# Substitutions in a minibinder against a SET domain-containing protein

The binder covered a largely nonpolar stretch of a SET domain-containing protein from metagenomes, made mostly of loops and strands and dotted with polar and charged side chains. The target sequence may be a single domain of that protein, and the binder was a helical miniprotein of 82 residues.

Target sequence: MSILVPQNIDDIICNSVYTKETENGHAVFANHDIKKGDLIERGLARIVPLDGHDCQYCFTWSEDRTKWALCSGYATFYNTSKNANTVMNRDFEKYTFEIYAKTDISKHTELTHTYRSLGWRKCFSELDKTL

Starting binder sequence: SRKRTKEEEEVVEQIARAVRLYFELLKKLGLEITKEDFEWLFEAHKKYLKKYGLTDEEGKKMFEEIFKGALFLDEEEKKKKQ

The two are predicted to dock like this:
């Protein structure tokens, strides 16, 4: 299947964050102060033939949860939290996503979001017990 | 191309890091690293790269180097598993 290139997307945005790699994986942090409601990241999604129930890096990409995608930029590396400081909006038809700040976020604060699948996806079952 | 400021170079480095991580993720998940992935990423980012002082040619070369590096490492790992 050909990979879709978005036709009318605004600029890709991925410079508001940085990562640190630890023994437990990546974590993503604010690279400058971010105000509530600010757009933090805008990027692309690629449909993949993976079963997202076994793949923590995949995002659901349909309302019926039968399609899975990988996202460009840093979106995959945000750790999850039930009290996350960001929210992801997905456009299933344009294959784009945007991440917005839910609160004011100071430079160097860790960015987190809540995966909608946290409570039902097999690869998150142990993490969900600890959140 | 014009000389980039230190701040512009940092943005370019962040973009390159994100692209490198994407290819590393494809490899980690056992997905094929393809020319279509390179083309998709470059076309999506070229306006952004130009904003920070890279011509289309410079940006394409940067992404090609990352892509070729990812292919080389993937091929080497497949040889070790044989």
């Amino acid at each position: 299947m050909s990979i879709l290139v978005p036709q009318n997307i605004d600029d890709i945005i991925c410079n508001s964050v940085y990562t640190k790699e630890t023994e437990n994986g990546h974590a993503v942090f604010a690279n400058h102060d971010i105000k509530k409601g600010d757009l933090i990241e805008r990027g692309l999604a690629r449909i993949v033939p993976l079963d997202g129930h076994d793949c923590q890096y995949c995002f659901t990409w349909s309302e019926d949860r039968t399609k899975w995608a990988l996202c460009s930029g840093y979106a995959t590396f945000y750790n999850t939290s039930k009290n996350a400081n960001t929210v992801m909006n997905r456009d299933f038809e344009k294959y784009t996503f945007e991440i917005y700040a839910k609160t004011d976020i100071s430079k160097h604060t860790e960015l987190t979001h809540t995966y909608r699948s946290l409570g039902w996806r097999k690869c998150f079952s142990e993490l969900d017990k600890t959140l | 191309s014009r000389k980039r400021t230190k701040e512009e170079e940092e943005v370019v480095e962040q973009i390159a890091r994100a692209v490198r991580l994407y290819f590393e993720l494809l490899k980690k998940l056992g997905l094929e690293i393809t020319k279509e992935d390179f083309e998709w990423l470059f076309e999506a980012h070229k306006k952004y790269l130009k904003k920070y002082g890279l011509t289309d040619e410079e940006g394409k070369k940067m992404f090609e180097e990352i892509f070729k590096g990812a292919l080389f490492l993937d091929e080497e790992e497949k040889k070790k598993k044989q």

At the start, binder helix 1 ran from target Asn15 past Tyr74 to Tyr57, and the following loop lay against target Val48, Pro49 and Leu50. Helix 2 covered the target's N-terminal segment and the strand from Leu44 to Arg46.

All structures and outcomes here were computed, so they are plausible predictions that no experiment has verified. Each variant was made from the reference, the best design up to that point, and compared with it. Substitutions always refer to the binder.

## 1. Q14D+L25K+D37K+E64K

Q14D+L25K+D37K+E64K was predicted to be strongly deleterious. The model could not place this variant reliably, so its contacts were unknown. In the reference, Gln14 hydrogen-bonded to target Tyr74, Leu25 lay against target Tyr57 and Thr76, and Asp37 formed a salt bridge with target Arg46; Glu64 had no lasting partner. Lysine facing that arginine may have been repelled, though no substitution was isolated.

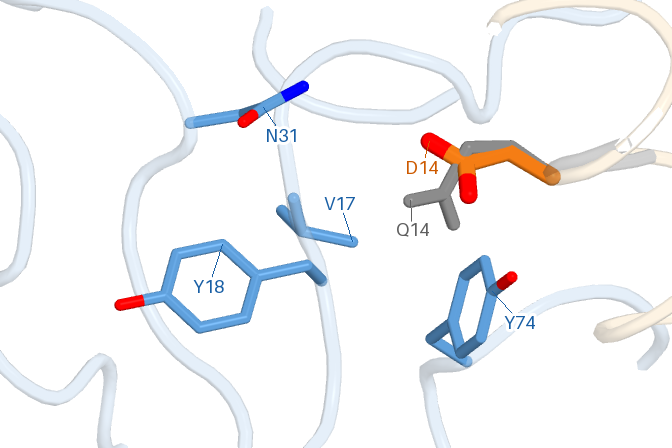
Q14D laid onto the earlier pose near target Asn31 and Tyr74, with the old side chain gray, the new one orange and target residues blue. Throughout, dashed lines are the polar contacts of just the one model drawn; the description keeps to bonds found in a majority of the models.

## 2. V11S+Q14I

V11S+Q14I improved predicted binding and became the reference. Val11 had simply rested on target Asn15, whereas Ser11 hydrogen-bonded to it. Ile14 gave up glutamine's side-chain hydrogen bond to target Tyr74 but kept the backbone one, and fitted against both Asn15 and Tyr74. A hydroxyl suits an amide and a branched hydrocarbon suits a ring, so either substitution could have helped.

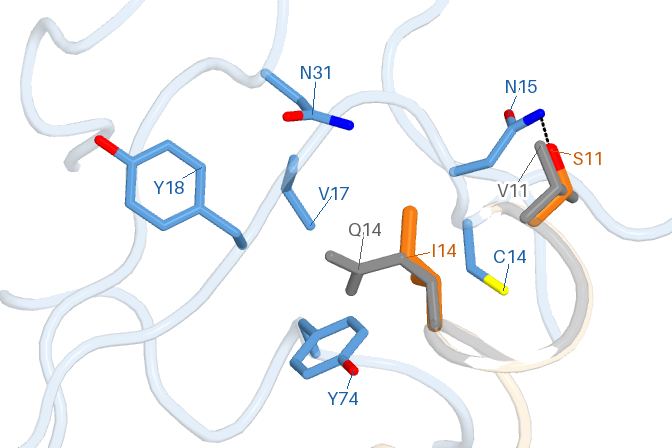
Q14I and V11S with target Cys14, Asn15 and Tyr74.

## 3. L25K+W40F

The L25K+W40F variant was predicted to bind worse. Lys25 kept leucine's contact with target Tyr57, lost Leu70, reached Phe77, and hydrogen-bonded to Thr76 and the Cys71 backbone. Phe40 touched the same target residues as tryptophan: Ile3, Leu44, Ala45 and Arg46. Partly burying a charge, or shrinking the ring, may have cost more than the new bonds returned.

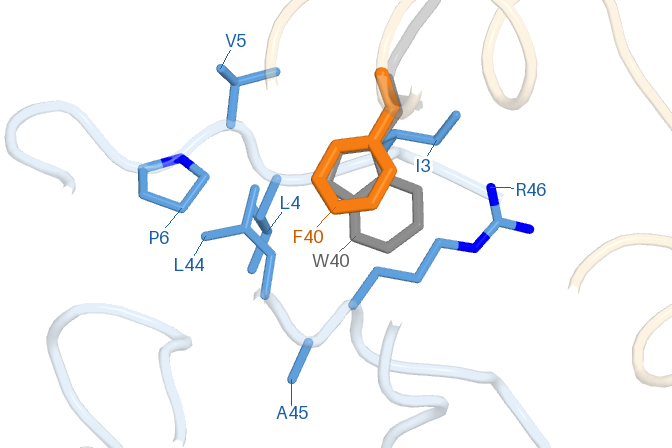
W40F with target Ile3, Leu44, Ala45 and Arg46.

## 4. L21R+Y48R

With L21R+Y48R, predicted binding was greatly reduced. Leu21 had sat among the rings of target His26, Tyr74 and Phe77; arginine lost Tyr74 while hydrogen-bonding to Thr19 and His26. Arg48 left target Cys14 and Asn15 for Asp11. The aromatic cluster probably suited leucine better than a charged group, although position 48 may have shared the blame.

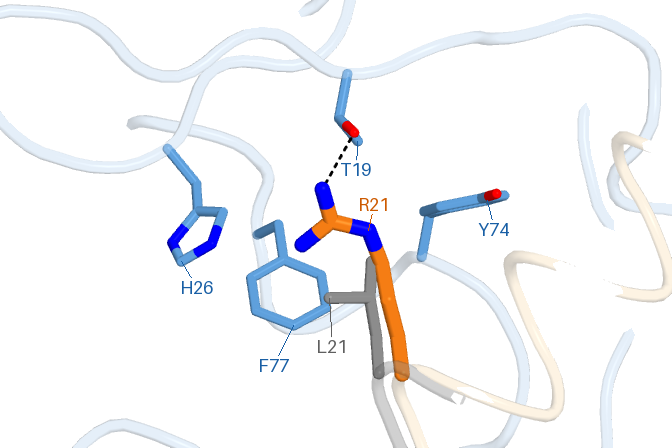
L21R with target Thr19, His26, Tyr74 and Phe77.

## 5. K27P+Y48E+K60R

K27P+Y48E+K60R was predicted to be beneficial, and all three substitutions were carried forward. Positions 27 and 60 had no persistent target contact before or after. Tyr48 had leaned on target Cys14 and Asn15, while Glu48 only grazed that loop. Binder Trp40 gained target Ser72, and binder Lys28 lost target Tyr57. These contacts did not explain the gain, especially as proline usually disturbs a helix.

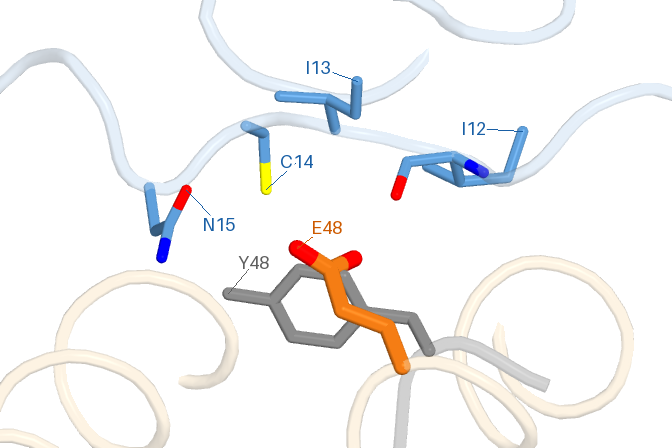
Y48E beside target Ile12, Ile13, Cys14 and Asn15.

## 6. I14H+A18M+E48Y

I14H+A18M+E48Y was predicted to bind much worse. His14 kept isoleucine's contacts and added hydrogen bonds to the backbone of target Cys14 and Val17, while Tyr48 settled back against target Cys14 and Asn15. Met18 still touched target Gly73 and Tyr74 but lacked alanine's backbone hydrogen bond to Tyr74. Its bulk may have hindered the helix's close approach.

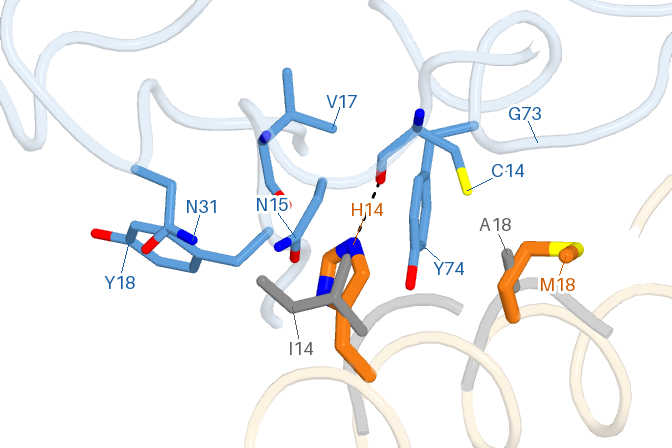
I14H and A18M with target Cys14, Val17, Gly73 and Tyr74.

## 7. R17W+E36P

For R17W+E36P, the prediction was strongly deleterious. Arg17 had hydrogen-bonded to target Thr19, whereas tryptophan merely brushed Tyr74. Pro36 lost glutamate's contact with target Ile3, and binder Trp40 lost both Ile3 and its hydrogen bond to the target Leu4 backbone. Proline may have unsettled helix 2 where it held the target's N-terminus.

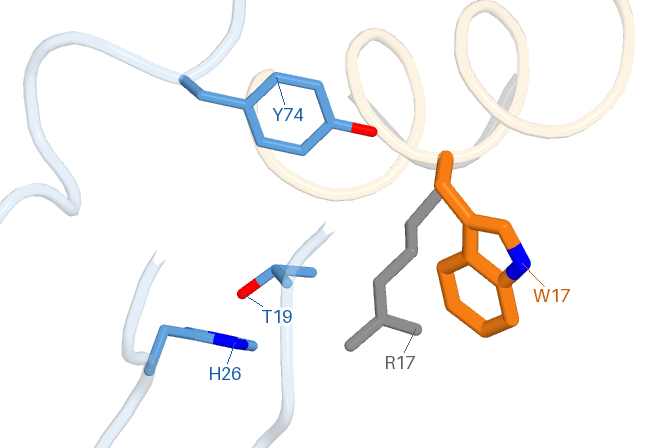
R17W with target Thr19, His26 and Tyr74.

## 8. L26I+L29D

L26I+L29D sharply reduced predicted binding. Ile26 met target Leu70 more firmly than leucine had. Asp29, however, abandoned target Leu50 and Leu70, stayed by Cys55, and turned to Gln56 and Tyr57, hydrogen-bonding to Gln56. Binder Leu31 also lost target Val48 and Pro49. A carboxylate was probably a poor match for this hydrophobic patch.

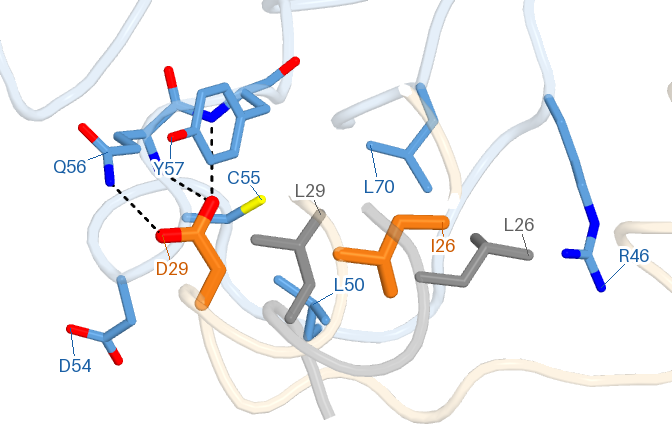
L29D and L26I with target Leu50, Cys55, Gln56, Tyr57 and Leu70.

## 9. I14Q+E48Y

I14Q+E48Y, which restored two starting residues, was predicted to be deleterious. Gln14 regained its side-chain hydrogen bond to target Tyr74 but no longer nestled against that residue as isoleucine had. Tyr48, replacing the loosely engaged glutamate, lay on target Ile12 and Ile13 and hydrogen-bonded to Cys14 and Asn15. Extra hydrogen bonds need not pay, since polar groups must shed water to form them.

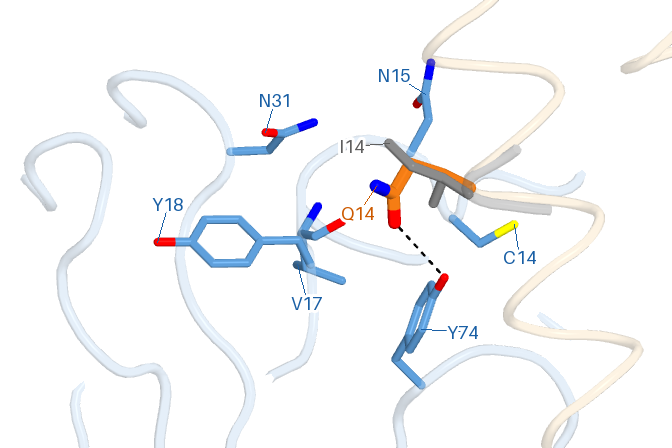
I14Q with target Asn15, Tyr18 and Tyr74.

## 10. I15A+L29A+E36L+D37T

The I15A+L29A+E36L+D37T variant was predicted to bind far worse, and no dependable placement emerged. In the reference, Ile15 grazed target Cys14, Glu36 touched target Ile3, Leu29 filled the target's Leu50, Cys55 and Leu70 patch, and Asp37 paired with target Arg46. Removing both hydrophobic bulk and a salt bridge was a plausible cause.

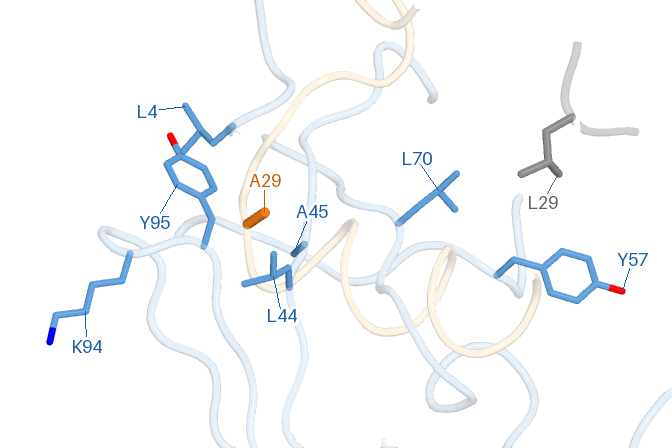
L29A laid onto the earlier pose, with target residues including Tyr57 and Leu70.

## 11. L29K+Y52F

Under L29K+Y52F, predicted binding fell steeply. Lys29 touched target Cys55 and Tyr57 but, like aspartate earlier, lost Leu50 and Leu70. Phe52 lacked the hydroxyl with which tyrosine had hydrogen-bonded to target Asn15. Both losses could have mattered, and neither charge at position 29 had reproduced leucine's fit.

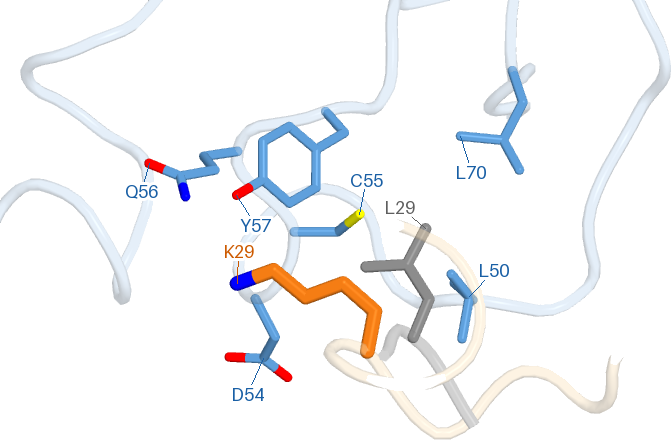
L29K with target Leu50, Cys55, Tyr57 and Leu70.

## 12. S11G+H45R

S11G+H45R was predicted to bind worse. Glycine removed the Ser11 hydrogen bond to target Asn15 and may have loosened the helix. Where histidine had only skimmed the target, Arg45 lay against its Ile12 and formed a salt bridge with its Glu41. Meanwhile, binder Lys47 lost its salt bridge to target Asp11, and binder Trp40 its bond to target Leu4.

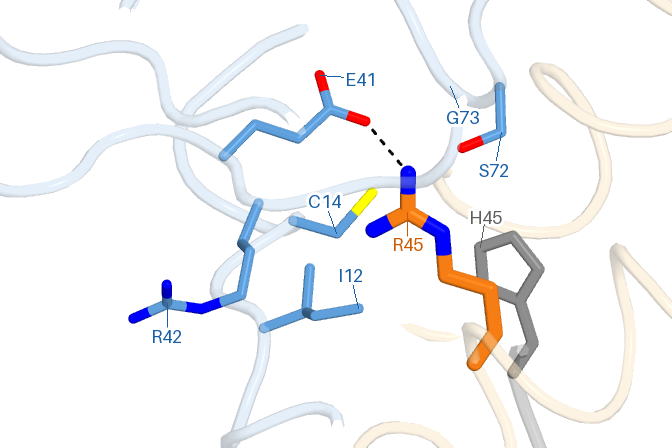
H45R with target Ile12, Cys14 and Glu41.

## 13. Y22S+E36L

Y22S+E36L was predicted to be highly deleterious. Tyr22 had hydrogen-bonded to target Arg46 and rested on Leu70; serine was too short for either and only grazed target Ser72 and Gly73. Leu36 preserved glutamate's contact with target Ile3. The loss of tyrosine therefore seemed the likelier cause.

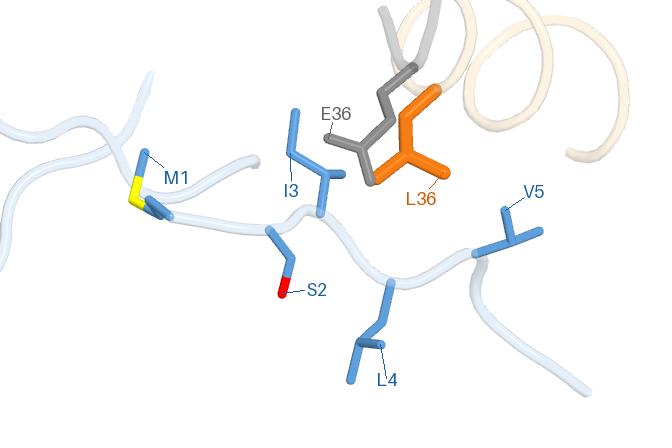
E36L with target Ser2, Ile3 and Leu4.

## 14. A18M+Y22A

A18M+Y22A also carried a large predicted penalty, and the model found no trustworthy arrangement of the complex. Methionine added bulk where Ala18 had fitted closely against target Gly73 and Tyr74. Alanine removed the ring and hydroxyl with which Tyr22 had spanned target Leu70 and Arg46. Crowding, a cavity or both could have been responsible.

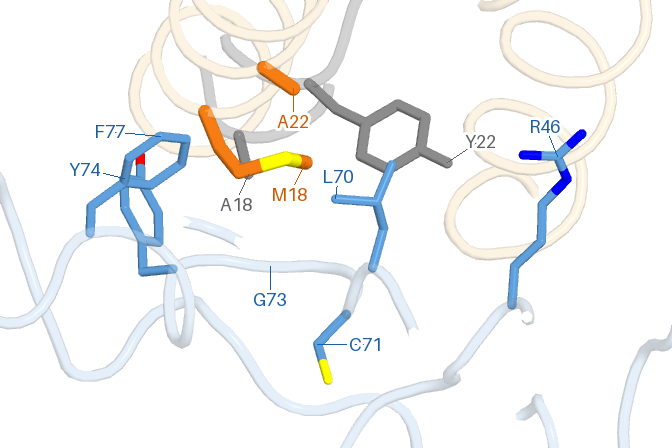
A18M and Y22A with target Arg46, Leu70, Gly73 and Tyr74.

## 15. L26E+E36A+E48R

With L26E+E36A+E48R, predicted binding was much reduced. Glu26 and Arg48 replaced marginal contacts with salt bridges to target Arg46 and Asp11, respectively. Ala36 lost target Ile3, as did binder Trp40. The ion pairs may have added little, because binder Asp37 already served Arg46, and binder Lys47 and Lys51 served Asp11.

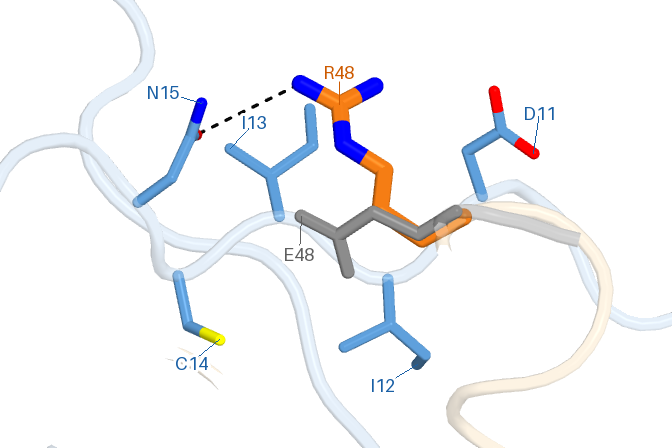
E48R with target Asp11, Ile12 and Asn15.

## 16. V12I+I14D+L25P+W40F

V12I+I14D+L25P+W40F was predicted to bind far worse. Position 12 stayed clear of the target. Asp14 kept target Tyr74 but traded Asn15 for Tyr18, and Phe40 lost target Ile3 and the Leu4 backbone bond, which needs tryptophan's ring NH. Pro25 still touched target Tyr57 but may have distorted helix 1, since binder Ser11, Ala18 and Leu29 all lost contacts.

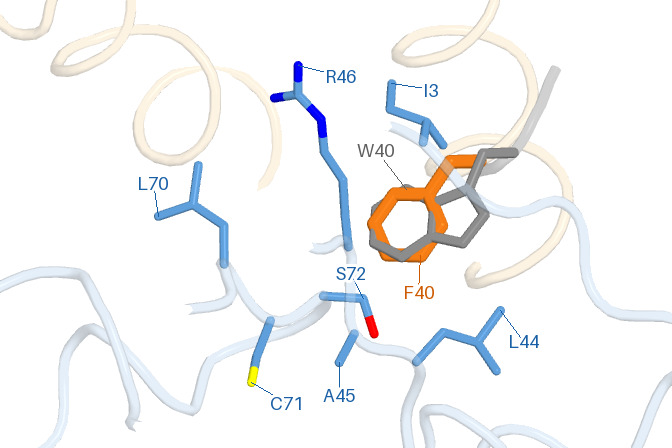
W40F with target Ile3, Leu44, Arg46 and Ser72.

## 17. S11K+T34I+A44S+K51D

S11K+T34I+A44S+K51D reduced predicted binding. Lys11 lost serine's hydrogen bond to target Asn15, Ile34 lost a faint contact with target Ile3, and Ser44 met target Leu44 more loosely than alanine had. Asp51 could not keep lysine's salt bridge to target Asp11, and that of binder Lys47 vanished too. Several small losses may have added up.

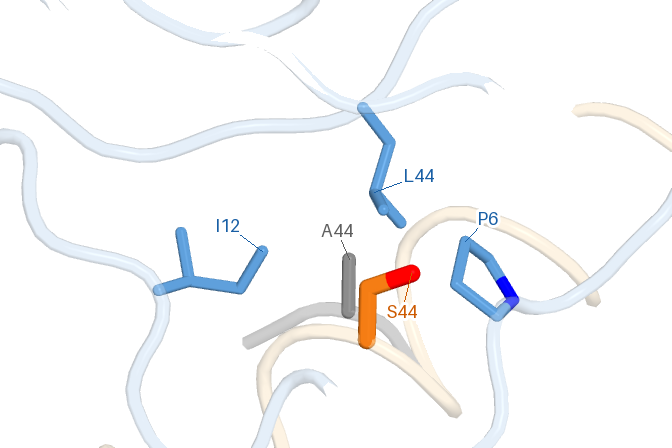
A44S with target Pro6, Ile12 and Leu44.

## 18. R17L+E32P+E39S+D56E

R17L+E32P+E39S+D56E was predicted to be beneficial and became the reference. Leu17 gave up arginine's hydrogen bond to target Thr19 and only lightly touched Thr19 and Tyr74. Positions 32, 39 and 56 had no lasting target contact before or after, while binder Ser11 sat more snugly against target Asn15. The contacts offered little explanation, though Pro32 might have stiffened the binder's loop.

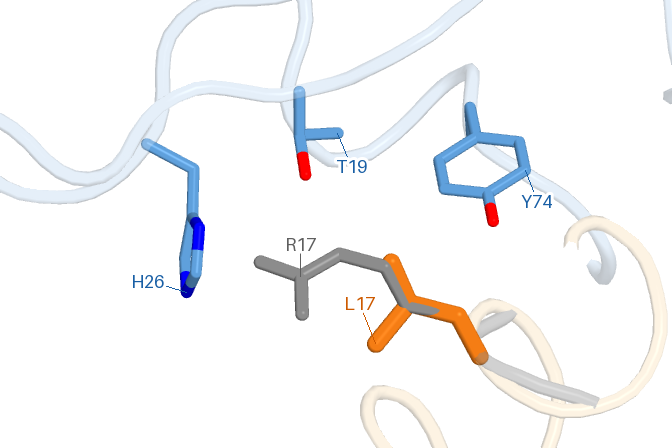
R17L with target Thr19, His26 and Tyr74.

## What the predictions favored for this target

Variant 18 was the best design overall, with a confidently modelled interface and predicted binding far better than at the start. It carried V11S+Q14I+R17L+K27P+E32P+E39S+Y48E+D56E+K60R.

Final binder sequence: SRKRTKEEEESVEIIALAVRLYFELLPKLGLPITKEDFSWLFEAHKKELKKYGLTEEEGRKMFEEIFKGALFLDEEEKKKKQ

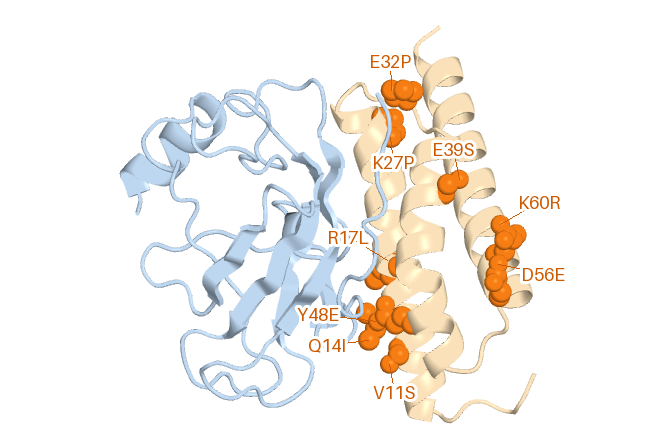
The final complex, with the target pale blue, the binder pale orange and side chains that differ from the start as orange spheres.

Because substitutions always came in groups, preferences at single positions remained inferences. Along helix 1, the predictions favored a small hydrogen-bonding residue at 11 for target Asn15, a branched hydrophobe at 14 for target Tyr74, and tiny Ala18 against target Gly73. Binder Tyr22 supplied both a ring for target Leu70 and a hydroxyl for target Arg46. Leucines at 21, 25, 29 and 31 covered the target surface from His26 and Phe77, past Tyr57, to Leu50 and Val48.

On helix 2, the predictions favored the large ring of Trp40 between target Ile3 and Arg46, with Glu36 also against Ile3 and small Ala44 against target Leu44. Binder Asp37 and Lys47 offered complementary charges to target Arg46 and Asp11, and the binder Tyr52 hydroxyl reached target Asn15. At position 48, loosely engaged glutamate fared better than tyrosine or arginine.

The predictions argued against charges at 21, 25 or 29, bulk at 18, smaller residues at 22 or 40, and proline at the contacting helical positions 25 and 36. New hydrogen bonds or salt bridges did not rescue variants that gave up close hydrophobic fit.